Side-chain replacements in a nanobody against a Pseudomonas tetracycline repressor-like protein

The nanobody covers a largely helical surface, bordered by loops, on a Pseudomonas tetracycline repressor-like C-terminal domain-containing protein. All structures here are modeled, and every effect on binding is a prediction drawn from them, not a measurement.

Target sequence: MECSVRDRIRRLEVLPNAGMAITGFFAEVLNRTLTDPLHRGCLLVNSALEATAEDPDLRQAIATELETIRCFFRDRLLAFSKQSSGAVVIDGCQGANHLLSVLLGVRVLARVSPDPTCVTEAIEIALNNLGLPPLVHSNVH

Starting nanobody, numbered sequentially rather than by an antibody scheme: EVQLVESGGGLVQAGGSLRLSCVASGIILSDIITAWYRQPPGNERDWVATILYGQTDYADSVKGRFTVSRDNAKNTLYLQMNSLEPEDTATYYCWDFEYDIWGQGTLVTVSS

The two are predicted to dock like this:
Amino acid sequence: MECSVRDRIRRLEVLPNAGMAITGFFAEVLNRTLTDPLHRGCLLVNSALEATAEDPDLRQAIATELETIRCFFRDRLLAFSKQSSGAVVIDGCQGANHLLSVLLGVRVLARVSPDPTCVTEAIEIALNNLGLPPLVHSNVH
Amino acid sequence: EVQLVESGGGLVQAGGSLRLSCVASGIILSDIITAWYRQPPGNERDWVATILYGQTDYADSVKGRFTVSRDNAKNTLYLQMNSLEPEDTATYYCWDFEYDIWGQGTLVTVSS
């Protein structure tokens, strides 16, 4: 089953816990990254790396998709700050730009490095810096 | 056949406990996000609990009384419900994020 990023965002937006929605987004990215034996990666990142000045329509389509993801992060960070008394108070736009940059960097790292530790650590540090729920912890009661 | 199957519902007295199970058939439950929802009679489906890997979150109305867990080796999601109240009466559903599928539900009735 292949789902568009818009469809995944829509499903995550219905989760009441905004922090878990952001962490869940990255958890799925990590899971897809580690289980894709062909290293197909994210179509969006691959297209962005191949887009040049000679293809402005492709660049605009890529920019639109990145903006969709950025808005998801921004809206979830705003909701997270309202839901958590201990959350880091960061301008939602700045936090969203940071998370988007991490996402794109992680996809690039995954293409050139089979070591999941580097990818996982990059995501975990980004989540921790924003006070978001951690990626890999088992605290089941 | 691809489905989620809830079980463990039934009639219980207020203050009692039940454990619900959700077993996936034909697919592997997501290792990422799964959740429990409930639909009280005549009402819309309400969120109950979410589990993301080992991180959990609960609706305020069930916090401290309900515990969600997942056993990946058994491909099963659980909901332990303690200190049940009549307001917990509902059909309980499990949901898997990755496949976007729902179970058929299991009815829990809590009598005074």

Initially, CDR1 meets target Leu15, Gly24 and Asn31, CDR2 reaches from around target Met20 to the loop containing Leu135, and CDR3 gathers around target Arg11. All replacements are in the binder.

Round 1 changes aspartate 57 to tyrosine and phenylalanine 97 to tryptophan. Asp57 touches target Asn17, while Phe97 lies against target Arg8, Arg11, Leu12 and Glu28. The variant scores far below the starting design. It has no reliable placement, possibly because the larger rings do not fit.

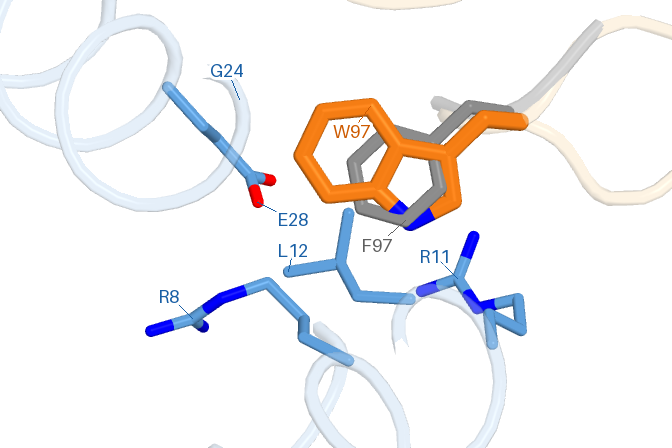
Phenylalanine 97 to tryptophan, with the old side chain gray, the new one orange and target residues, including Arg11 and Glu28, blue. Throughout, dashed lines are the polar contacts of just the one model drawn; the discussion ignores those that don't recur across predictions.

Round 2 changes isoleucine 32 to valine, phenylalanine 97 to serine, glutamate 98 to alanine and tyrosine 99 to glycine. Ile32 meets target Asn31, Phe97 target Arg11 and Tyr99 target Met1, while Glu98 grazes those same residues. A large predicted loss follows. No dependable complex emerges, and shrinking all these side chains may remove too much surface.

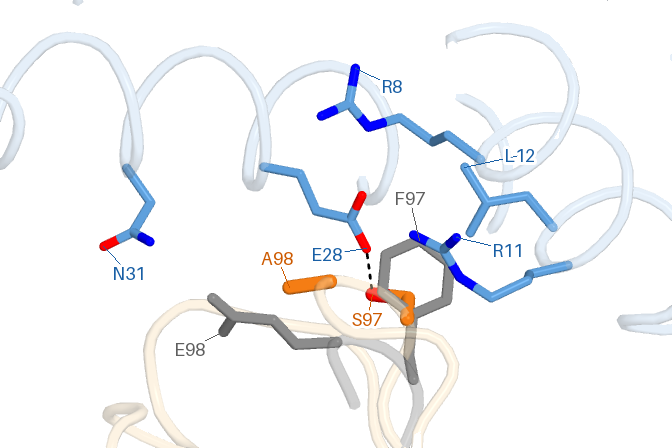
Phenylalanine 97 to serine and glutamate 98 to alanine, near target Arg11, Glu28 and Asn31.

Round 3 changes glycine 54 to glutamate and the loosely engaged glutamate 98 to tyrosine. Gly54 shares a backbone hydrogen bond with target His137. The pair is predicted to strengthen binding greatly and becomes the running best. Glu54 loses that bond and only brushes target Val136, but Tyr98 rests against target Glu28 and Arg32 and hydrogen-bonds to target Asn31. A ring with a polar tip plausibly suits these long, polar side chains, although neither replacement is tested alone.

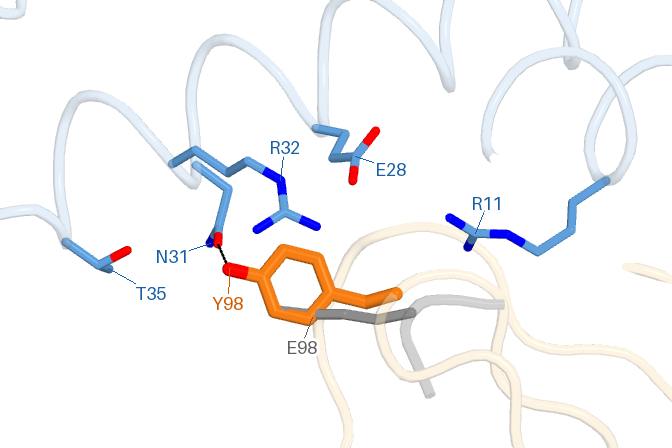
Glutamate 98 to tyrosine, beside target Glu28, Asn31 and Arg32.

Round 4 changes tyrosine 53 to leucine and phenylalanine 97 to leucine. Tyr53 covers target Ala27, Leu135 and Val136, and Phe97 retains its original contacts. The calculation strongly disfavors the variant. Leu53 keeps only target Leu135, while Leu97 trades target Arg8 and Glu28 for Leu15. Leucine at 53 may be too small to span the nonpolar patch between helix and loop.

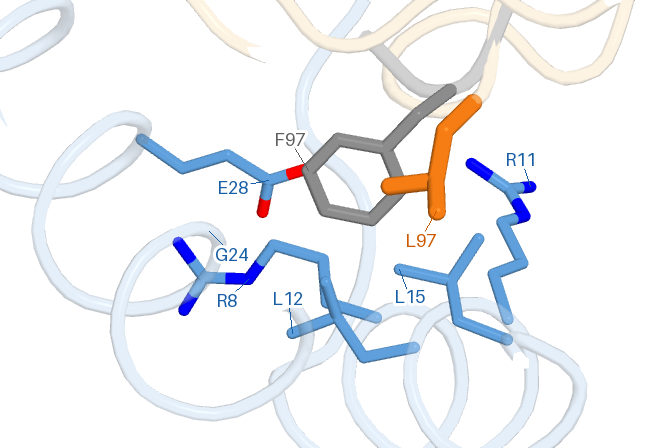
Phenylalanine 97 to leucine, among target Arg8, Arg11, Leu12 and Leu15.

Round 5 revisits the same contacts, changing tyrosine 53 to phenylalanine and phenylalanine 97 to asparagine. This design scores above the running best and succeeds it. Phe53 keeps the tyrosine's partners and adds target His137, while Asn97 hydrogen-bonds to both backbone and side chain of target Arg11. The hydroxyl at 53 appears dispensable, and polar bonding at 97 may compensate for lost packing.

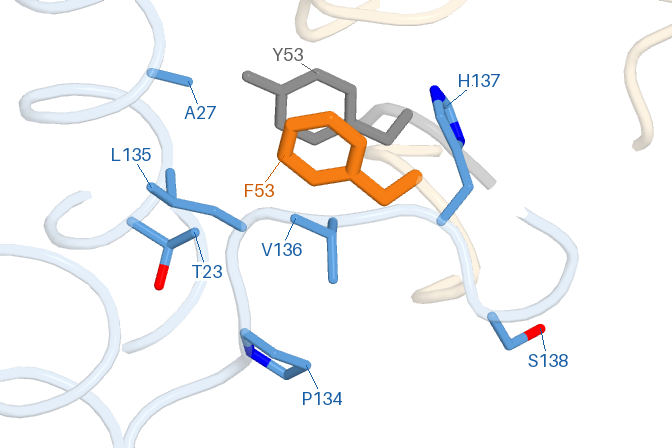
Tyrosine 53 to phenylalanine, with target Ala27, Leu135, Val136 and His137.

Round 6 changes phenylalanine 53 to methionine, on the patch around target Leu135, and asparagine 97 to tryptophan, at target Arg11. Binding is predicted to weaken sharply. The model cannot place the variant with confidence; a flexible chain may substitute poorly for the ring, and tryptophan lacks asparagine's compact amide.

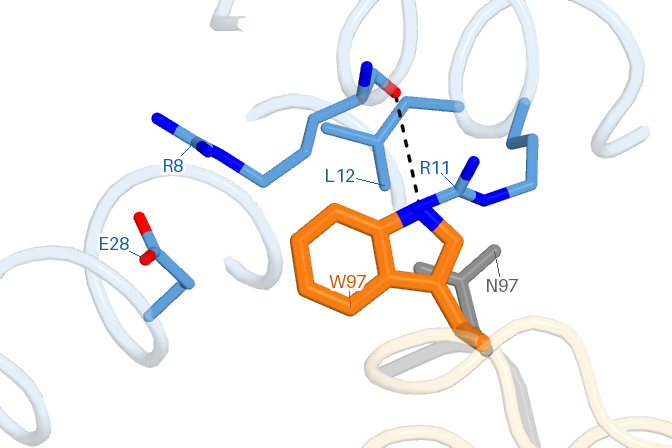
Asparagine 97 to tryptophan, near target Arg8, Arg11, Leu12 and Glu28.

Round 7 changes threonine 56 to methionine and aspartate 100 to glutamate. Thr56 skims target Met20, and Asp100 leans on target Arg11. The variant scores level with the running best and is not kept. Met56 remains peripheral. Glu100 forms a salt bridge with target Arg10 but approaches the like-charged target Asp7, so attraction and repulsion may cancel, as may packing gains and losses elsewhere.

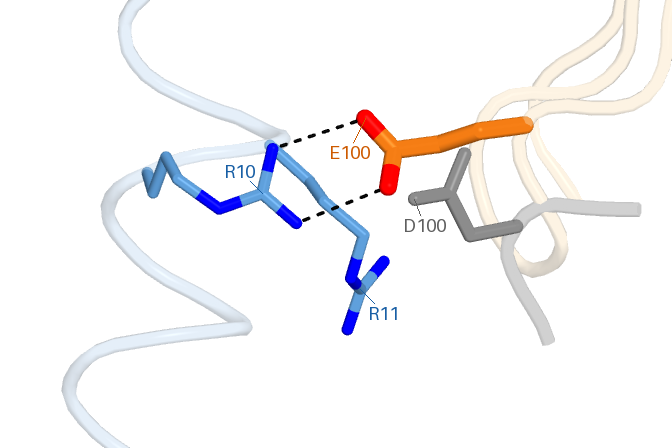
Aspartate 100 to glutamate, beside target Arg10 and Arg11.

Round 8 changes serine 30 to methionine, threonine 50 to asparagine, phenylalanine 53 to valine and tyrosine 98 to histidine. Ser30 has no stable partner, Thr50 touches target Met20, and the rings cover the patches around target Leu135 and Asn31, respectively. The predicted loss is large. Placement becomes uncertain, perhaps because both large rings give way to smaller groups.

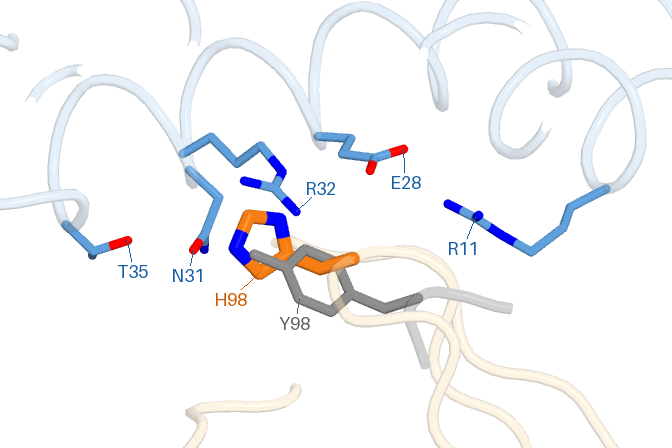
Tyrosine 98 to histidine, near target Glu28, Asn31 and Arg32.

Round 9 changes leucine 29 to isoleucine, threonine 34 to leucine, threonine 50 to valine and glutamine 55 to asparagine. The first two lack lasting target contacts; Thr50 meets target Met20 and Gln55 target Pro133. The calculation favors this set, which becomes the running best. Val50 stays on target Met20, and Asn55 touches target Met20 and Pro133 while hydrogen-bonding to the backbone of target Pro134. Binder Asp31 also gains a hydrogen bond to target Asn31. Nonpolar valine may suit the methionine, and the shorter amide the loop, but their contributions cannot be separated.

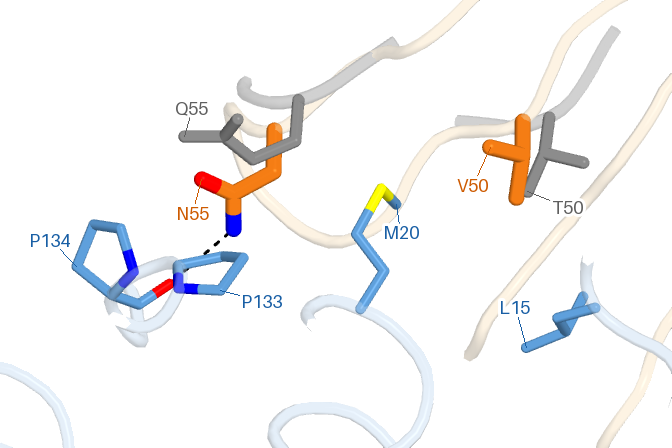
Glutamine 55 to asparagine and threonine 50 to valine, with target Met20, Pro133 and Pro134.

Round 10 changes leucine 52 to asparagine and phenylalanine 53 to isoleucine. Leu52 contacts target Thr23, and Phe53 spans target Ala27, Leu135 and Val136. The result scores far below the running best. No trustworthy arrangement is found, suggesting that this stretch needs its broad nonpolar surface.

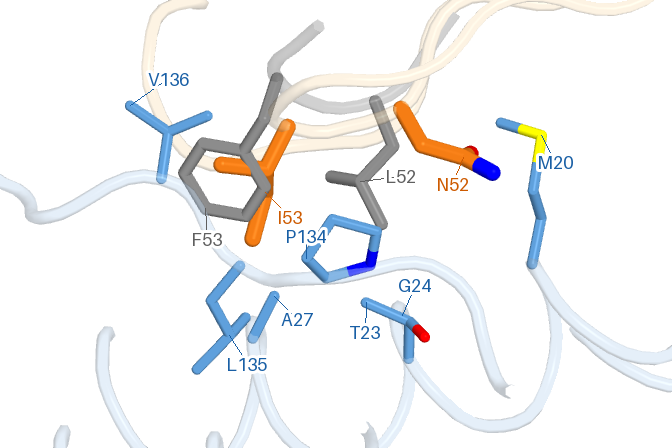
Phenylalanine 53 to isoleucine and leucine 52 to asparagine, near target Thr23, Ala27 and Leu135.

Round 11 changes phenylalanine 53 to leucine, on that same patch, and asparagine 97 to aspartate, where the amide bonds to target Arg11. The pair is predicted to weaken binding greatly. Asp97 forms a salt bridge with the arginine, but Leu53 again reaches only target Leu135, and binder Asp31 and Tyr98 lose hydrogen bonds. Charge pairing apparently cannot offset these losses.

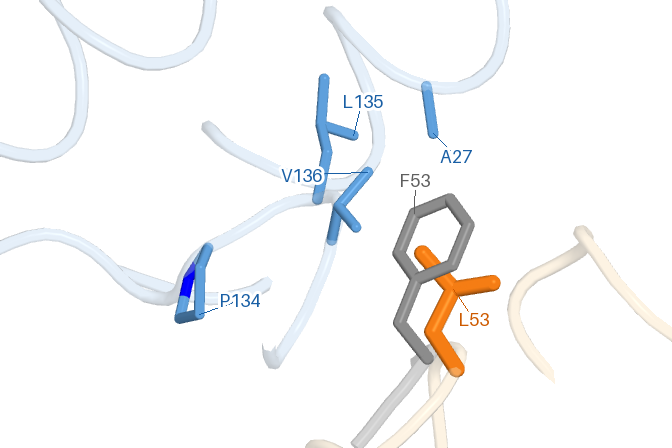
Phenylalanine 53 to leucine, beside target Ala27, Leu135 and Val136.

Round 12 changes isoleucine 33 to valine, asparagine 55 to phenylalanine, tyrosine 98 to glutamate and tyrosine 99 to histidine. Their target partners include Leu15, Pro134, Glu28 and Met1, respectively. The calculation heavily disfavors the combination. Its contacts are unresolved, though it removes the amide at 55 and could put a negative charge near target Glu28.

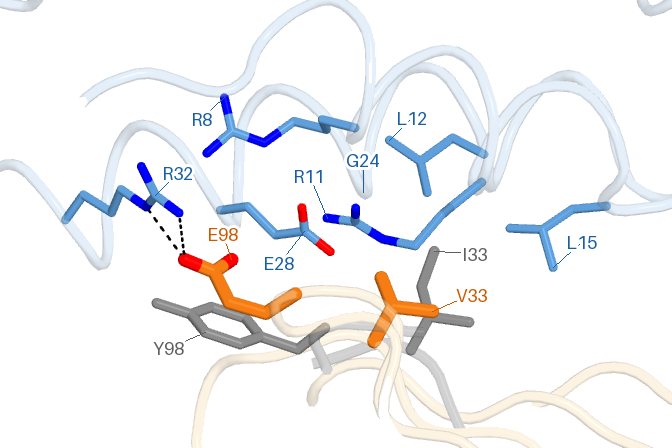
Tyrosine 98 to glutamate and isoleucine 33 to valine, with target Leu15, Gly24, Glu28 and Arg32.

Round 13 changes asparagine 97 to threonine and tyrosine 99 to methionine, altering residues that touch target Arg11 and Met1, respectively. The variant scores below the running best. Thr97 retains only its own backbone's hydrogen bond to the arginine, and Met99 finds no steady partner. Either change could explain the predicted loss.

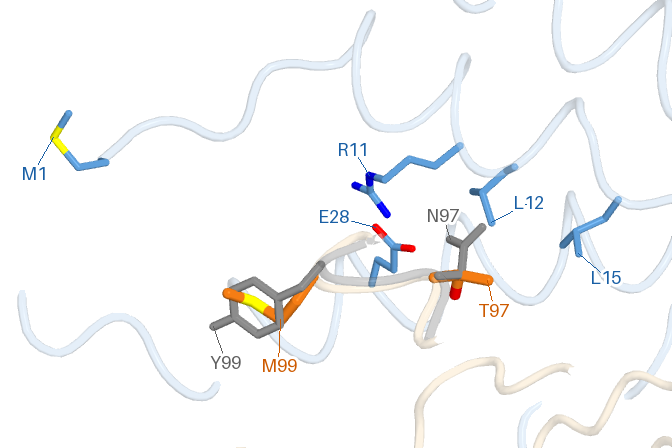
Asparagine 97 to threonine and tyrosine 99 to methionine, near target Met1 and Arg11.

Round 14 changes valine 50 to tryptophan and asparagine 55 to methionine. Both old residues touch target Met20, and Asn55 also bonds to target Pro134. A large predicted loss results. The binding geometry is unclear, but crowding at 50 and the missing amide at 55 are plausible causes.

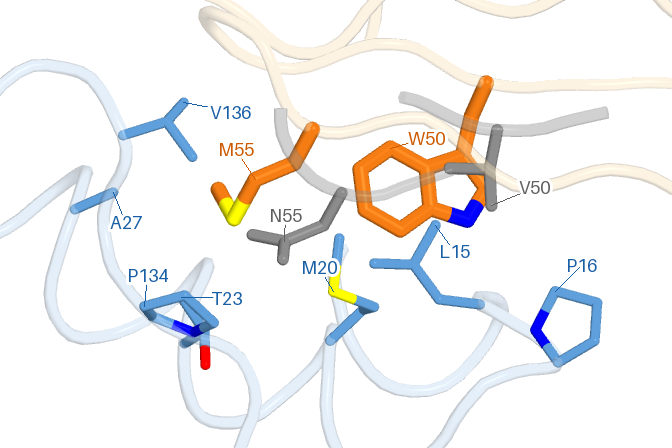
Asparagine 55 to methionine and valine 50 to tryptophan, around target Met20 and Pro134.

Round 15 changes phenylalanine 53 to glycine and aspartate 57 to serine. Phe53 covers the patch around target Leu135, and Asp57 now hydrogen-bonds to target Asn17. This design falls far below the running best in the calculation. It cannot be positioned reliably; glycine probably leaves the patch bare, and serine may not reach the asparagine.

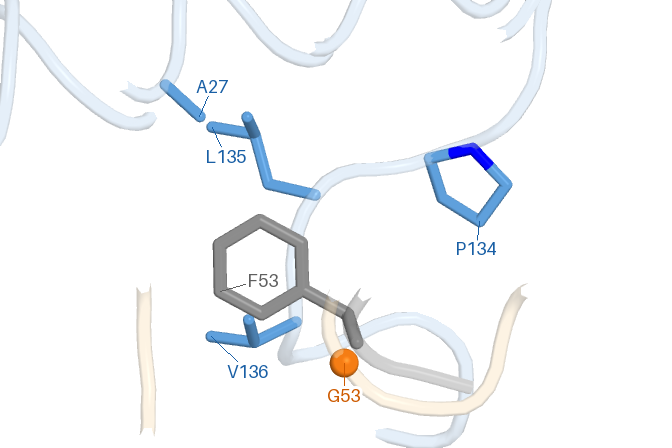
Phenylalanine 53 to glycine, with target Ala27, Leu135 and Val136.

Round 16 changes valine 50 to arginine, leucine 52 to phenylalanine, asparagine 97 to proline and tyrosine 99 to arginine. The old residues meet target Met20, Thr23, Arg11 and Met1, respectively. Predicted binding is much weaker. With no credible complex, possible causes include charge at a nonpolar contact and proline's inability to donate hydrogen bonds.

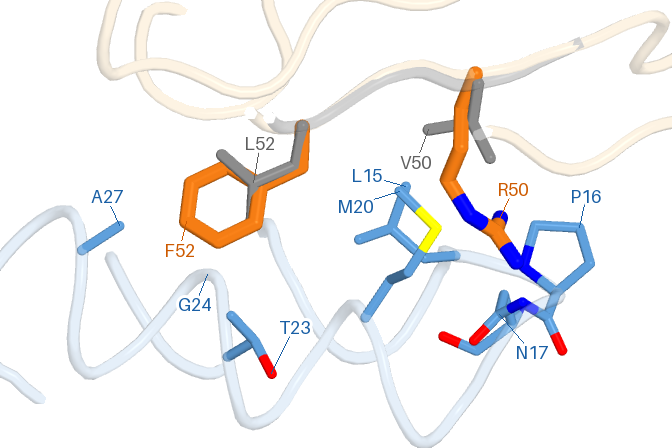
Leucine 52 to phenylalanine and valine 50 to arginine, near target Met20 and Thr23.

Round 17 changes leucine 52 to glutamate, phenylalanine 53 to leucine, asparagine 97 to arginine and tyrosine 98 to asparagine. Their target partners include Thr23, Leu135, Arg11 and Asn31, respectively. The set is strongly disfavored by the calculation. Its orientation is uncertain, but losing both rings and placing arginine near target Arg11 could each contribute.

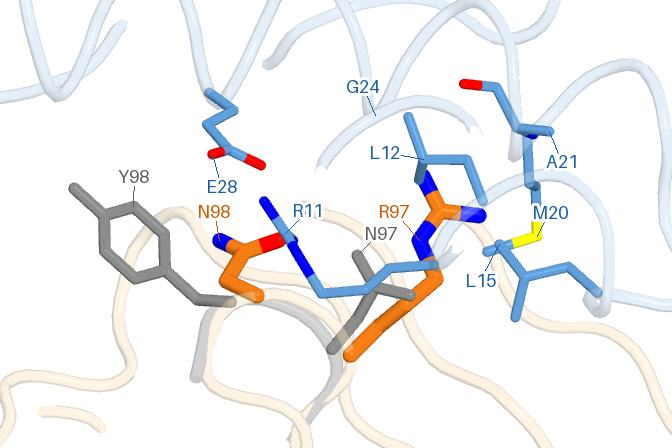
Tyrosine 98 to asparagine and asparagine 97 to arginine, beside target Arg11 and Glu28.

The best design overall carries the replacements from rounds 3, 5 and 9. It scores far above the starting nanobody, and its interface is predicted with confidence.

Final sequence: EVQLVESGGGLVQAGGSLRLSCVASGIIISDIILAWYRQPPGNERDWVAVILFENTDYADSVKGRFTVSRDNAKNTLYLQMNSLEPEDTATYYCWDNYYDIWGQGTLVTVSS

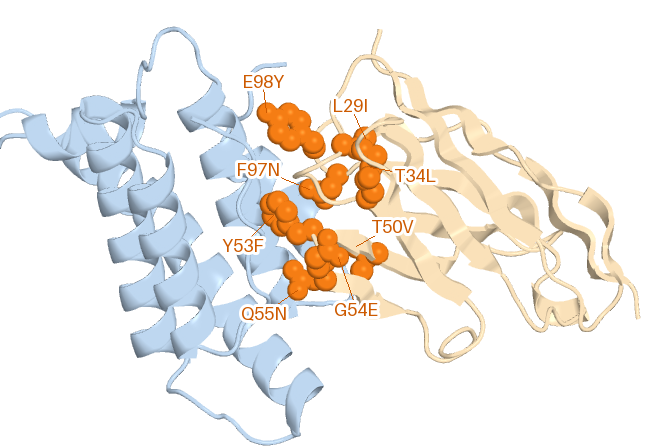
The final complex, with the target pale blue, the binder pale orange and side chains that differ from the start as orange spheres.

Because replacements always come in groups, preferences at single positions are inferences. The predictions favor aromatic anchors in the binder: phenylalanine at 53 across target Ala27, Leu135 and Val136, and tyrosine at 98 against target Glu28, Asn31 and Arg32. They also favor short, neutral amides, with Asn97 bonding to target Arg11 and Asn55 to the backbone of target Pro134. Aliphatic Ile33, Val50 and Leu52 cover target Leu15, Met20 and Thr23, supported by Trp47 on target Pro16 and Trp95 on target Val14 and Leu15. Binder Asp31, Asp57 and Asp100 supply polar partners for target Asn31, Asn17 and Arg10. The predictions disfavor designs that remove the ring at 53, replace tyrosine at 98, put tryptophan or arginine at 50 or 97, make 52 polar, or exchange the amide at 55 for a nonpolar side chain.